# A minibinder on the strand face of PaREP2b

The binder covered a surface of PaREP2b, from Thermofilum sp., built mostly from β-strands and the loops between them. Leucines and aromatic side chains lay there among arginines, lysines and glutamates. The binder, an 88-residue miniprotein, met this surface mainly with its second and fourth helices.

Target sequence, which may be one domain of the protein: MAWRLSKFAARIELARKLRERGFYVRWHAYEFLLGYRGRLIGTLFLEPSKGRATLYCKRGAPLAEIERALREALSEVAGGVKLEVKEVG

Starting binder: QEEEELEEELENIEFSPEENEEFTKIIFEAFDNNKNLSPKEIRKNLKKLLREKKKKAKSKKVKKMLVYFFYYDFPFLLGDFKRWKKAQ

A model of the two together, with the target as the first chain:
Amino acid sequence: MAWRLSKFAARIELARKLRERGFYVRWHAYEFLLGYRGRLIGTLFLEPSKGRATLYCKRGAPLAEIERALREALSEVAGGVKLEVKEVG
Amino acid sequence: QEEEELEEELENIEFSPEENEEFTKIIFEAFDNNKNLSPKEIRKNLKKLLREKKKKAKSKKVKKMLVYFFYYDFPFLLGDFKRWKKAQ
Repeated sequence: MAWRLSKFAARIELARKLRERGFYVRWHAYEFLLGYRGRLIGTLFLEPSKGRATLYCKRGAPLAEIERALREALSEVAGGVKLEVKEVG
Repeated sequence: QEEEELEEELENIEFSPEENEEFTKIIFEAFDNNKNLSPKEIRKNLKKLLREKKKKAKSKKVKKMLVYFFYYDFPFLLGDFKRWKKAQ
């Protein structure tokens, strides 16, 4: 299921789903630069072969809200993806 | 033409977790240091900014992505982000 994110079309859909949820999204390859509620919040890095997505976020972001939105968008595009969060500075 | 070749090269770049963290830190710094500048002001200083940020990168893959990011993305990205922010 998570392997679907290795497909270009799935990553286009993920970006669309995130934008629908209020994110600013700019992405290349497997890296999604995210803005939310007027702020740059981080990068979402996809590892489809490992079934993992990691958000590298700024300290102070509204993480509970962001994580929920990311989990929902990811599950709509590809099941079985585990979301991890790492604060960066 | 050079932009097109670089884009094709970069579409399949896969970062390790360490490389992604490295890239993310550099991007955050660039945003924080330049958030009050106009796209024109940023374009004036692109070569200097790129040179400085490339020195911070340890990975050759991160250096390549930084070239693309600063040369083709960053001048438009700040303006695009500001327009998005106003539309919220």

All structures and outcomes described here were computed, and none was measured. In each round a script made one mutation in the running best, which at first was the starting design.

## The binder's periphery and second helix

Round 1 put valine in place of Leu10, a residue of the binder's first helix that only grazed the target's Ala29. Predicted binding after the mutation was about the same. Valine grazed Ala29 too, so shortening this side chain probably had little to disturb. Leucine stayed.

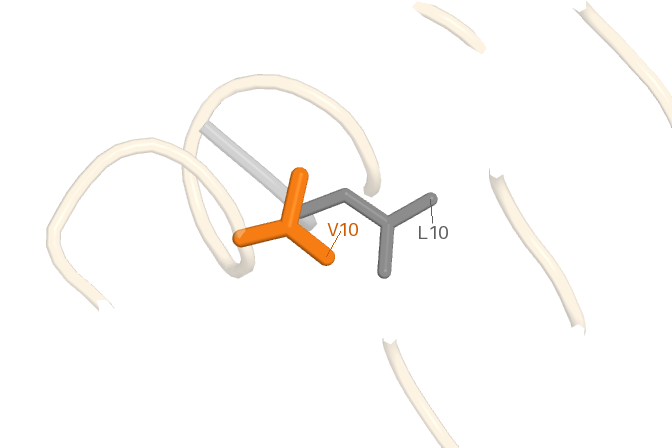
Valine in place of Leu10, with no target residue near enough to draw; in the close-ups, old side chains are gray, new ones orange and target residues blue. Here and below, any dashes link polar atoms that lie close in one sampled model; only those that persist from model to model count as bonds in the text.

Round 2 tried proline in place of Lys60, which lay in the fourth helix and had no lasting contact with the target. With proline there, the binder was predicted to roughly match the running best, and lysine was kept. Proline made no contact either. It often disrupts helices, but near the start of one, as here, it tends to be tolerated.

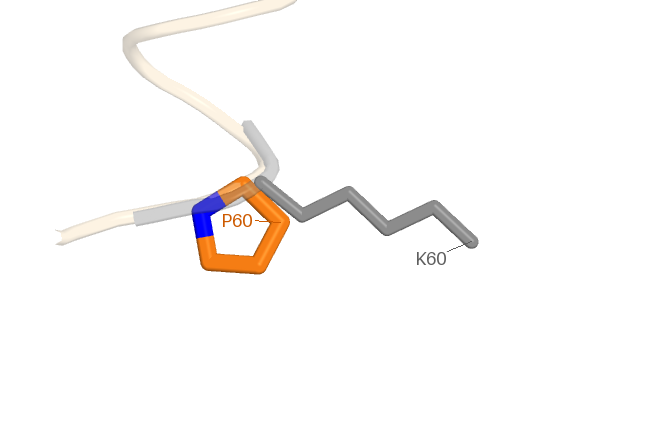
Proline in place of Lys60, with no target residue close enough to appear.

Round 3 introduced lysine in place of Thr24, a second-helix residue that packed against the target's Thr43 and hydrogen-bonded to it. In this variant, the modelled interaction was greatly weakened, and the mutation was dropped. The binder could not be placed on the target with confidence, so no new contacts could be read. A long, charged side chain may simply not have fitted where a small hydroxyl-bearing one had sat.

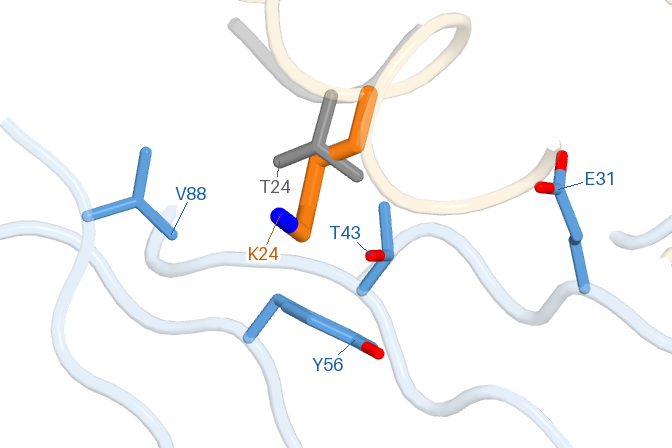
Lysine in place of Thr24, with the target's Glu31, Thr43, Tyr56 and Val88.

Round 4 looked at arginine in place of the neighboring Lys25, which rested on the target's Val88. The prediction was essentially no effect on binding. Arginine kept the charge but found no steady partner, suggesting that the contact with Val88 from this position was worth little. Lysine remained.

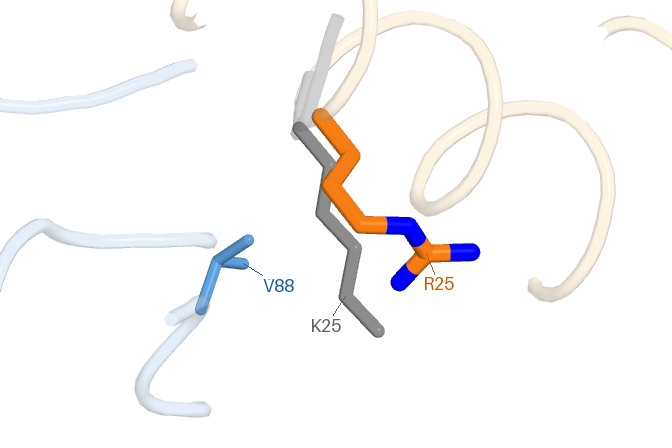
Arginine in place of Lys25, beside the target's Val88.

Round 5 put asparagine in place of Glu11, a first-helix residue that brushed the target's Ala29. Computed binding afterwards was about the same. Asparagine packed against the target's Phe8, but neither that contact nor the removal of a negative charge seemed to matter. The running best was unchanged.

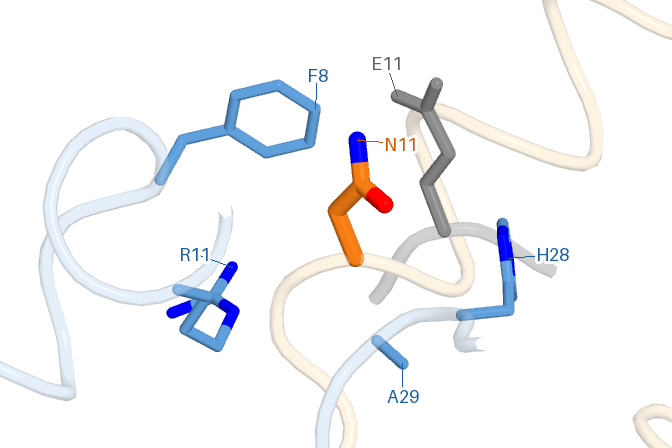
Asparagine in place of Glu11, near the target's Phe8, Arg11, His28 and Ala29.

## Around the target's Tyr24, Arg26 and Leu40

Round 6 tried leucine in place of Trp84, whose rings reached from the fourth helix across the target's Phe23, Tyr24, Gly35, Tyr36 and Gly38. With leucine, the binder was predicted to do about as well as the running best. Leucine touched only Tyr24, while the binder's Phe81 picked up Gly35 and may have compensated in part. Tryptophan was retained.

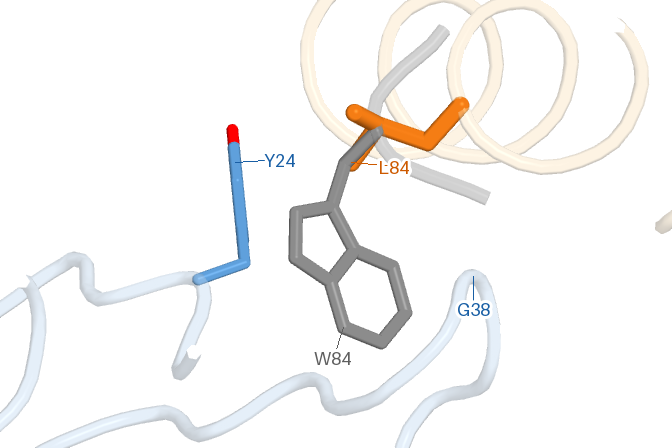
Leucine in place of Trp84, with the old binder laid onto the new pose and the target's Tyr24 and Gly38 drawn.

Round 7 placed valine at the binder's Asp80, which packed on the target's Tyr24 and hydrogen-bonded to it. In the valine variant, the predicted interaction was preserved. Valine still packed on Tyr24 but could not make the side-chain hydrogen bond. That bond was apparently dispensable, as bonds that compete with water often are. Aspartate stayed.

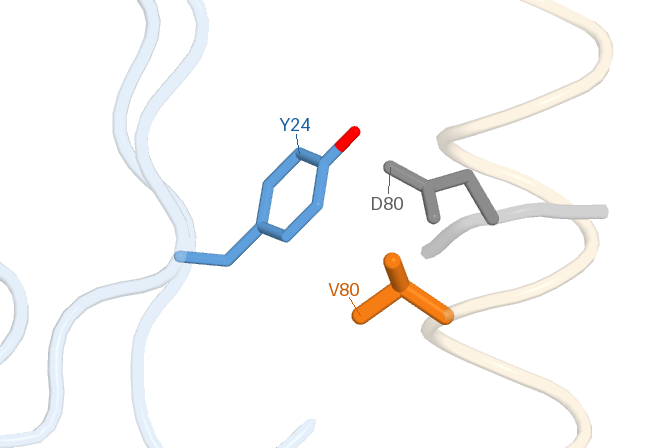
Valine in place of Asp80, next to the target's Tyr24.

Round 8 examined tyrosine in place of Phe28, a second-helix residue lying against the target's Leu40, Gly42, Lys58 and Val88. The prediction was reduced binding, so phenylalanine was kept. Tyrosine hydrogen-bonded to the backbone of the target's Ile41 and Gly42 and still packed on Gly42 and Lys58, but it lost Leu40 and Val88. In this design, the new bonds seemed not to repay the lost hydrophobic packing.

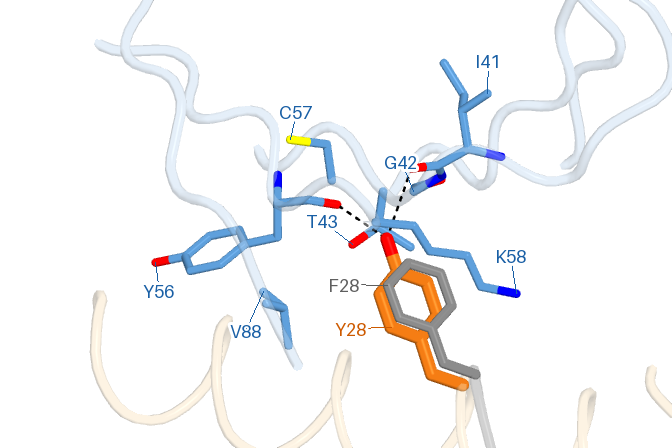
Tyrosine in place of Phe28, among the target's Ile41, Gly42, Thr43, Tyr56, Cys57, Lys58 and Val88.

Round 9 put asparagine in place of Gln88, the binder's C-terminal residue, which lightly touched the target's Gly22. Predicted binding was about the same, and glutamine remained. The shorter amide made no steady contact, as might be expected at a chain end that probably contributed little.

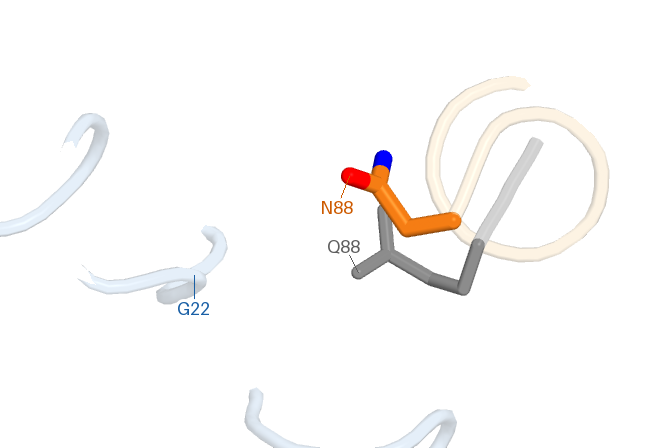
Asparagine in place of Gln88, near the target's Gly22.

Round 10 tried valine in place of Asp73, a fourth-helix residue that formed a salt bridge with the target's Arg26. With valine, the binder was predicted to outperform the running best by a wide margin, and it became the new running best.

Valine itself had no steady target contact. The binder's Asp80 took over the salt bridge with Arg26, and the backbone of its Pro17 hydrogen-bonded to the target's Tyr56, although that bond had also appeared in neutral rounds. These contacts did not explain so large a gain. One possibility is that aspartate had been costly to shield from water here, even with an arginine nearby.

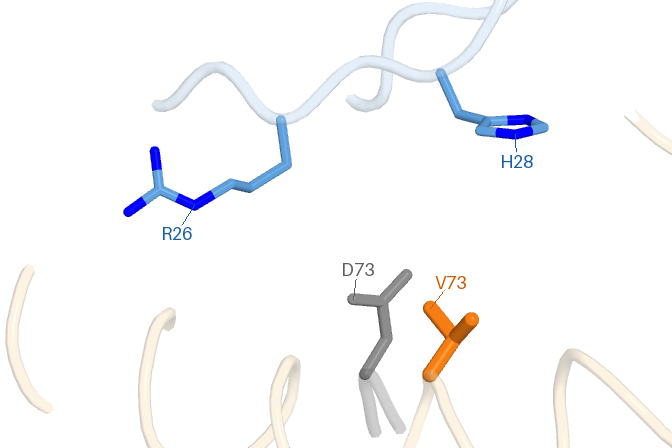
Valine in place of Asp73, with the target's Arg26 and His28.

## Along the binder's first and second helices

Round 11, now with Val73 present, introduced tyrosine in place of Phe23, a second-helix residue that only skimmed the target's Glu31. The modelled interaction was preserved, and the mutation was not carried forward. Tyrosine packed on the target's Glu31 and Phe45, to no evident benefit. The salt bridge from the binder's Asp80 to the target's Arg26 also disappeared, which argued against it being the sole source of the previous gain.

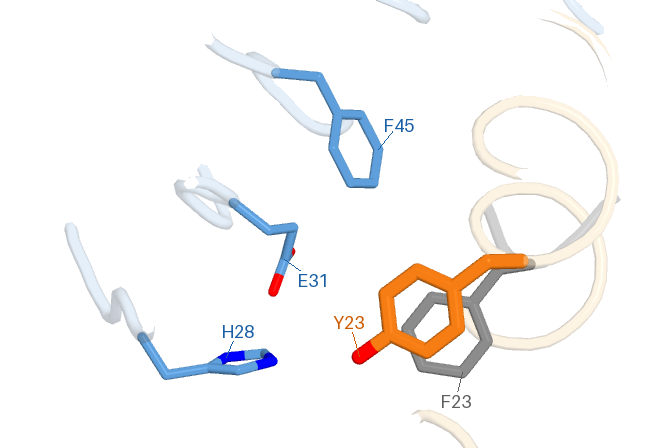
Tyrosine in place of Phe23, with the target's His28, Glu31 and Phe45.

Round 12 looked at glycine in place of Glu21, which leaned from the second helix onto the target's Tyr56 and Val88. The prediction was no real change in binding. Glycine, having no side chain, made only faint contact with either residue, so the glutamate's packing had probably been incidental. Glutamate nevertheless stayed.

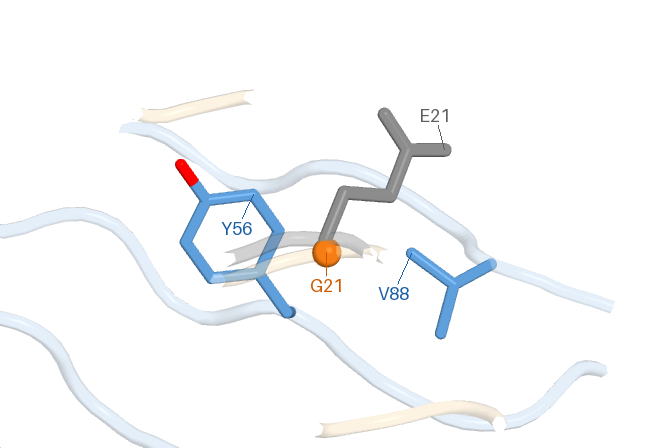
Glycine in place of Glu21, beside the target's Tyr56 and Val88.

Round 13 put phenylalanine in place of Glu7, a first-helix residue that grazed the target's His28. Predicted binding after this mutation was much weaker, and it was discarded. Phenylalanine also only grazed His28. Elsewhere, the binder's Phe28 traded the target's Val88 for Leu33, and the binder's Phe15 gained packing, but these shifts hardly accounted for the loss. Replacing a helix-friendly charge with a bulky hydrophobic ring may have unsettled the binder itself.

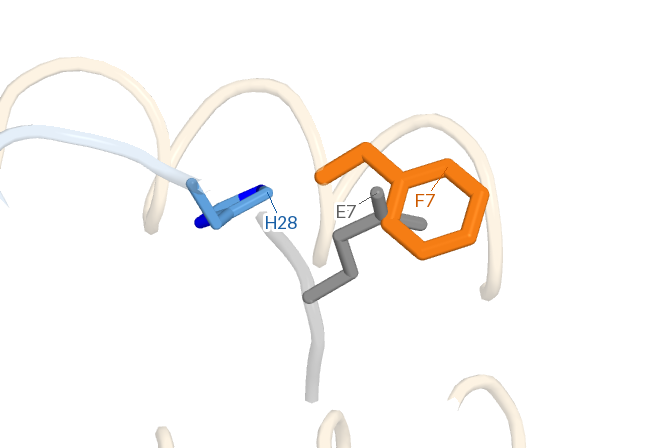
Phenylalanine in place of Glu7, near the target's His28.

## The middle of the sheet and its borders

Round 14 tried methionine in place of Leu77, which reached from the fourth helix to the target's Arg26 and Leu33. With methionine, the binder was predicted to underperform the running best, so leucine was kept. Methionine held both contacts and added the target's Tyr24, while the binder's Phe28 again slipped from Val88 to Leu33. A wider reach was evidently not enough, perhaps because a flexible side chain pays more to be held still.

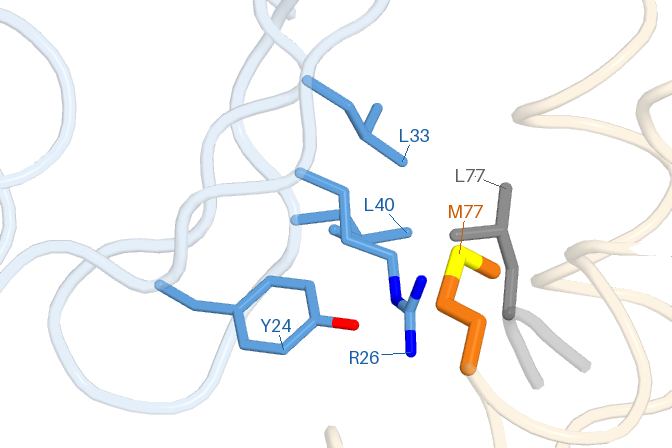
Methionine in place of Leu77, with the target's Tyr24, Arg26, Leu33 and Leu40.

Round 15 returned to tyrosine in place of Phe28, this time in the design carrying Val73. Here the phenylalanine packed on the target's Leu40, Ile41, Gly42, Cys57, Lys58 and Val88. In this variant, the predicted interaction was preserved. Tyrosine hydrogen-bonded to the backbone of Ile41, Gly42 and Lys58 and, unlike in round 8, kept hold of Leu40 and Val88. The hydroxyl thus seemed tolerable when the hydrophobic packing survived, though it helped in neither setting. Phenylalanine remained.

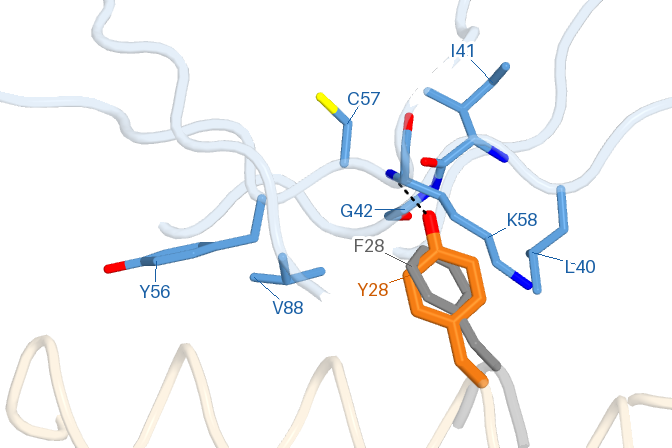
Tyrosine in place of Phe28, among the target's Leu40, Ile41, Gly42, Tyr56, Cys57, Lys58 and Val88.

Round 16 examined tyrosine in place of Ile27, a second-helix residue that barely reached the target's Leu33, Leu40 and Thr43. The prediction was enhanced binding, and this design became the running best. Tyrosine packed against the target's Glu31 and hydrogen-bonded to it. The binder's Glu14 also settled against the target's Glu47, Pro48 and Ser49, while the binder's Thr24 lost its packing on Thr43. The likely advantage was a side chain long enough to span the gap, with a hydroxyl suited to the carboxylate it met.

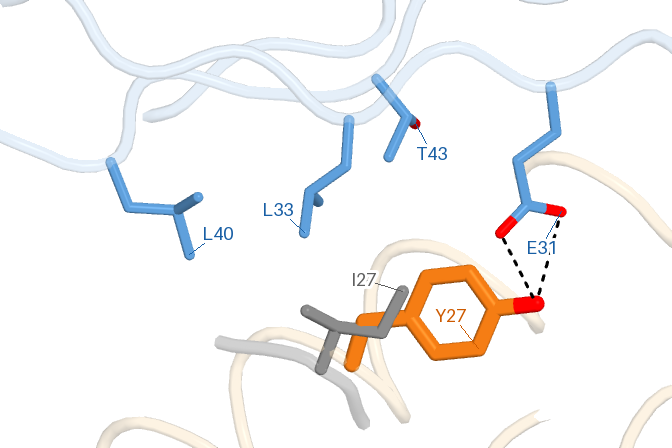
Tyrosine in place of Ile27, with the target's Glu31, Leu33, Leu40 and Thr43.

Round 17 put phenylalanine in place of Trp84, which still covered the target's Phe23, Tyr24, Gly35, Tyr36 and Gly38. Computed binding afterwards was weaker, and tryptophan was kept. The smaller ring reached only Phe23 and Tyr24, and the binder's Leu77 lost its packing on the target's Arg26. Lost coverage could not be the whole story, since leucine had covered even less without penalty in round 6. The surrounding design had changed, however, and this time the binder's Phe81 did not pick up Gly35.

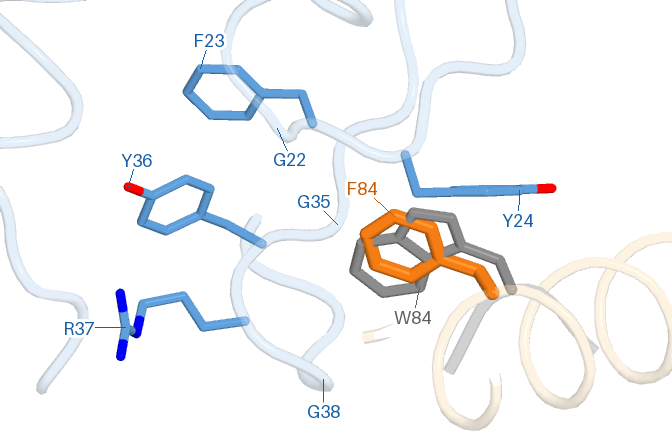
Phenylalanine in place of Trp84, with the target's Gly22, Phe23, Tyr24, Gly35, Tyr36, Arg37 and Gly38.

Round 18 tried phenylalanine in place of Leu77, which now packed on the target's Tyr24, Arg26 and Leu33. With phenylalanine, the binder was predicted to outperform the running best, and the mutation was carried forward. The ring kept those contacts and extended to the target's Leu40, while the binder's Val73 came to rest on the target's His28. Taken with the methionine result, this suggested that the site preferred a broad, rigid side chain to a slender, flexible one.

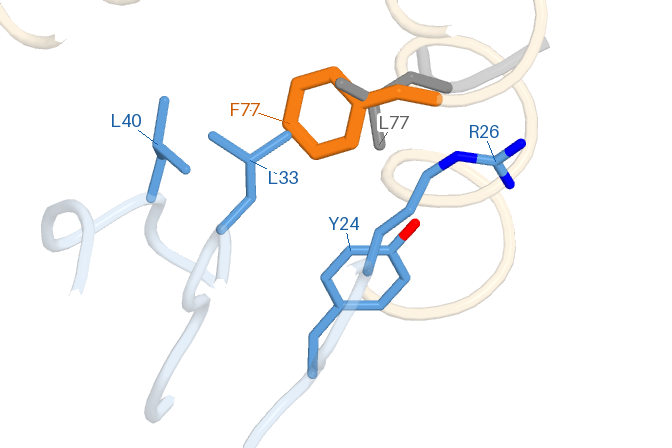
Phenylalanine in place of Leu77, with the target's Tyr24, Arg26, Leu33 and Leu40.

Round 19 introduced lysine in place of Asn20, a second-helix residue packed against the target's Phe45 and Tyr56. In the lysine variant, the modelled interaction was weakened, and asparagine stayed. Lysine kept both contacts and added a salt bridge with the target's Glu47. However, the binder's Glu11 and Asn12 lost their hydrogen bonds to the target's Arg11, and the binder's Glu14 left the target's Tyr30. The new ion pair may have come at the cost of displacing that stretch of the binder.

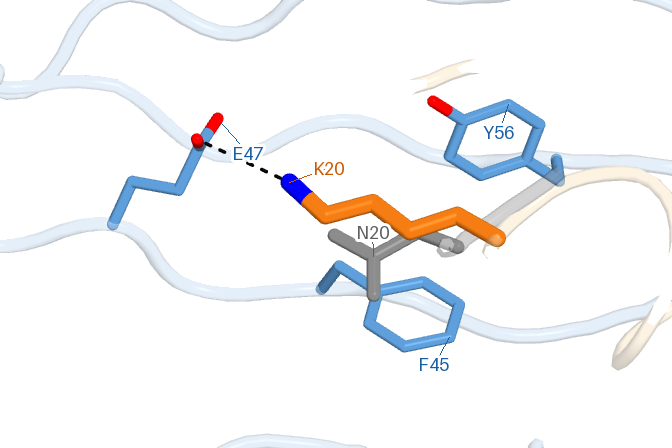
Lysine in place of Asn20, with the target's Phe45, Glu47 and Tyr56.

## The whole interface

The best design overall came from round 18 and carried valine in place of Asp73, tyrosine in place of Ile27 and phenylalanine in place of Leu77. It was predicted to bind far better than the starting design, and its interface was modelled with confidence.

Final binder: QEEEELEEELENIEFSPEENEEFTKIYFEAFDNNKNLSPKEIRKNLKKLLREKKKKAKSKKVKKMLVYFFYYVFPFFLGDFKRWKKAQ

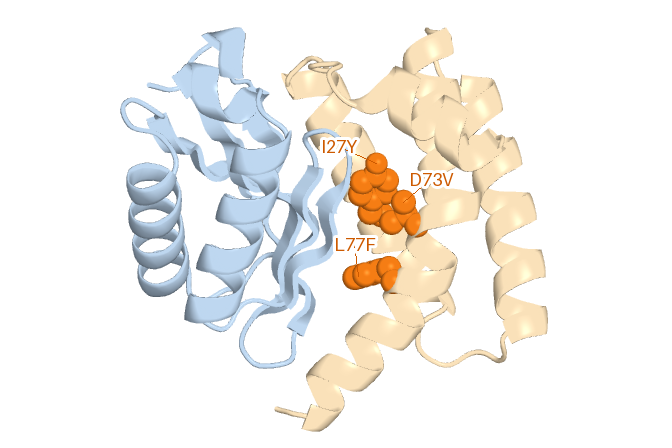
The final complex, with the target in pale blue, the binder in pale orange and the side chains that differ from the start as orange spheres.

The predictions favored an aromatic center laid over the target's Tyr24, Leu33 and Leu40. On the binder, that meant phenylalanine at 77 and phenylalanine at 28, where tyrosine was at best neutral. The binder's Phe31 and Phe81 also packed on Leu40 but were never varied. Tryptophan was the safest choice at 84, although leucine was tolerated in the starting design.

Around that center, the predictions favored tyrosine at binder position 27 to meet the target's Glu31, threonine at 24 to pair with the target's Thr43, and valine over aspartate at 73. They weighed against lysine at 20 or 24, methionine at 77 and phenylalanine at 7, while the mutations tried at 10, 11, 21, 23, 25, 60, 80 and 88 made little difference. Salt bridges were a poor guide on this surface: the mutation with the largest predicted gain removed one, and a mutation that made one was predicted to weaken binding.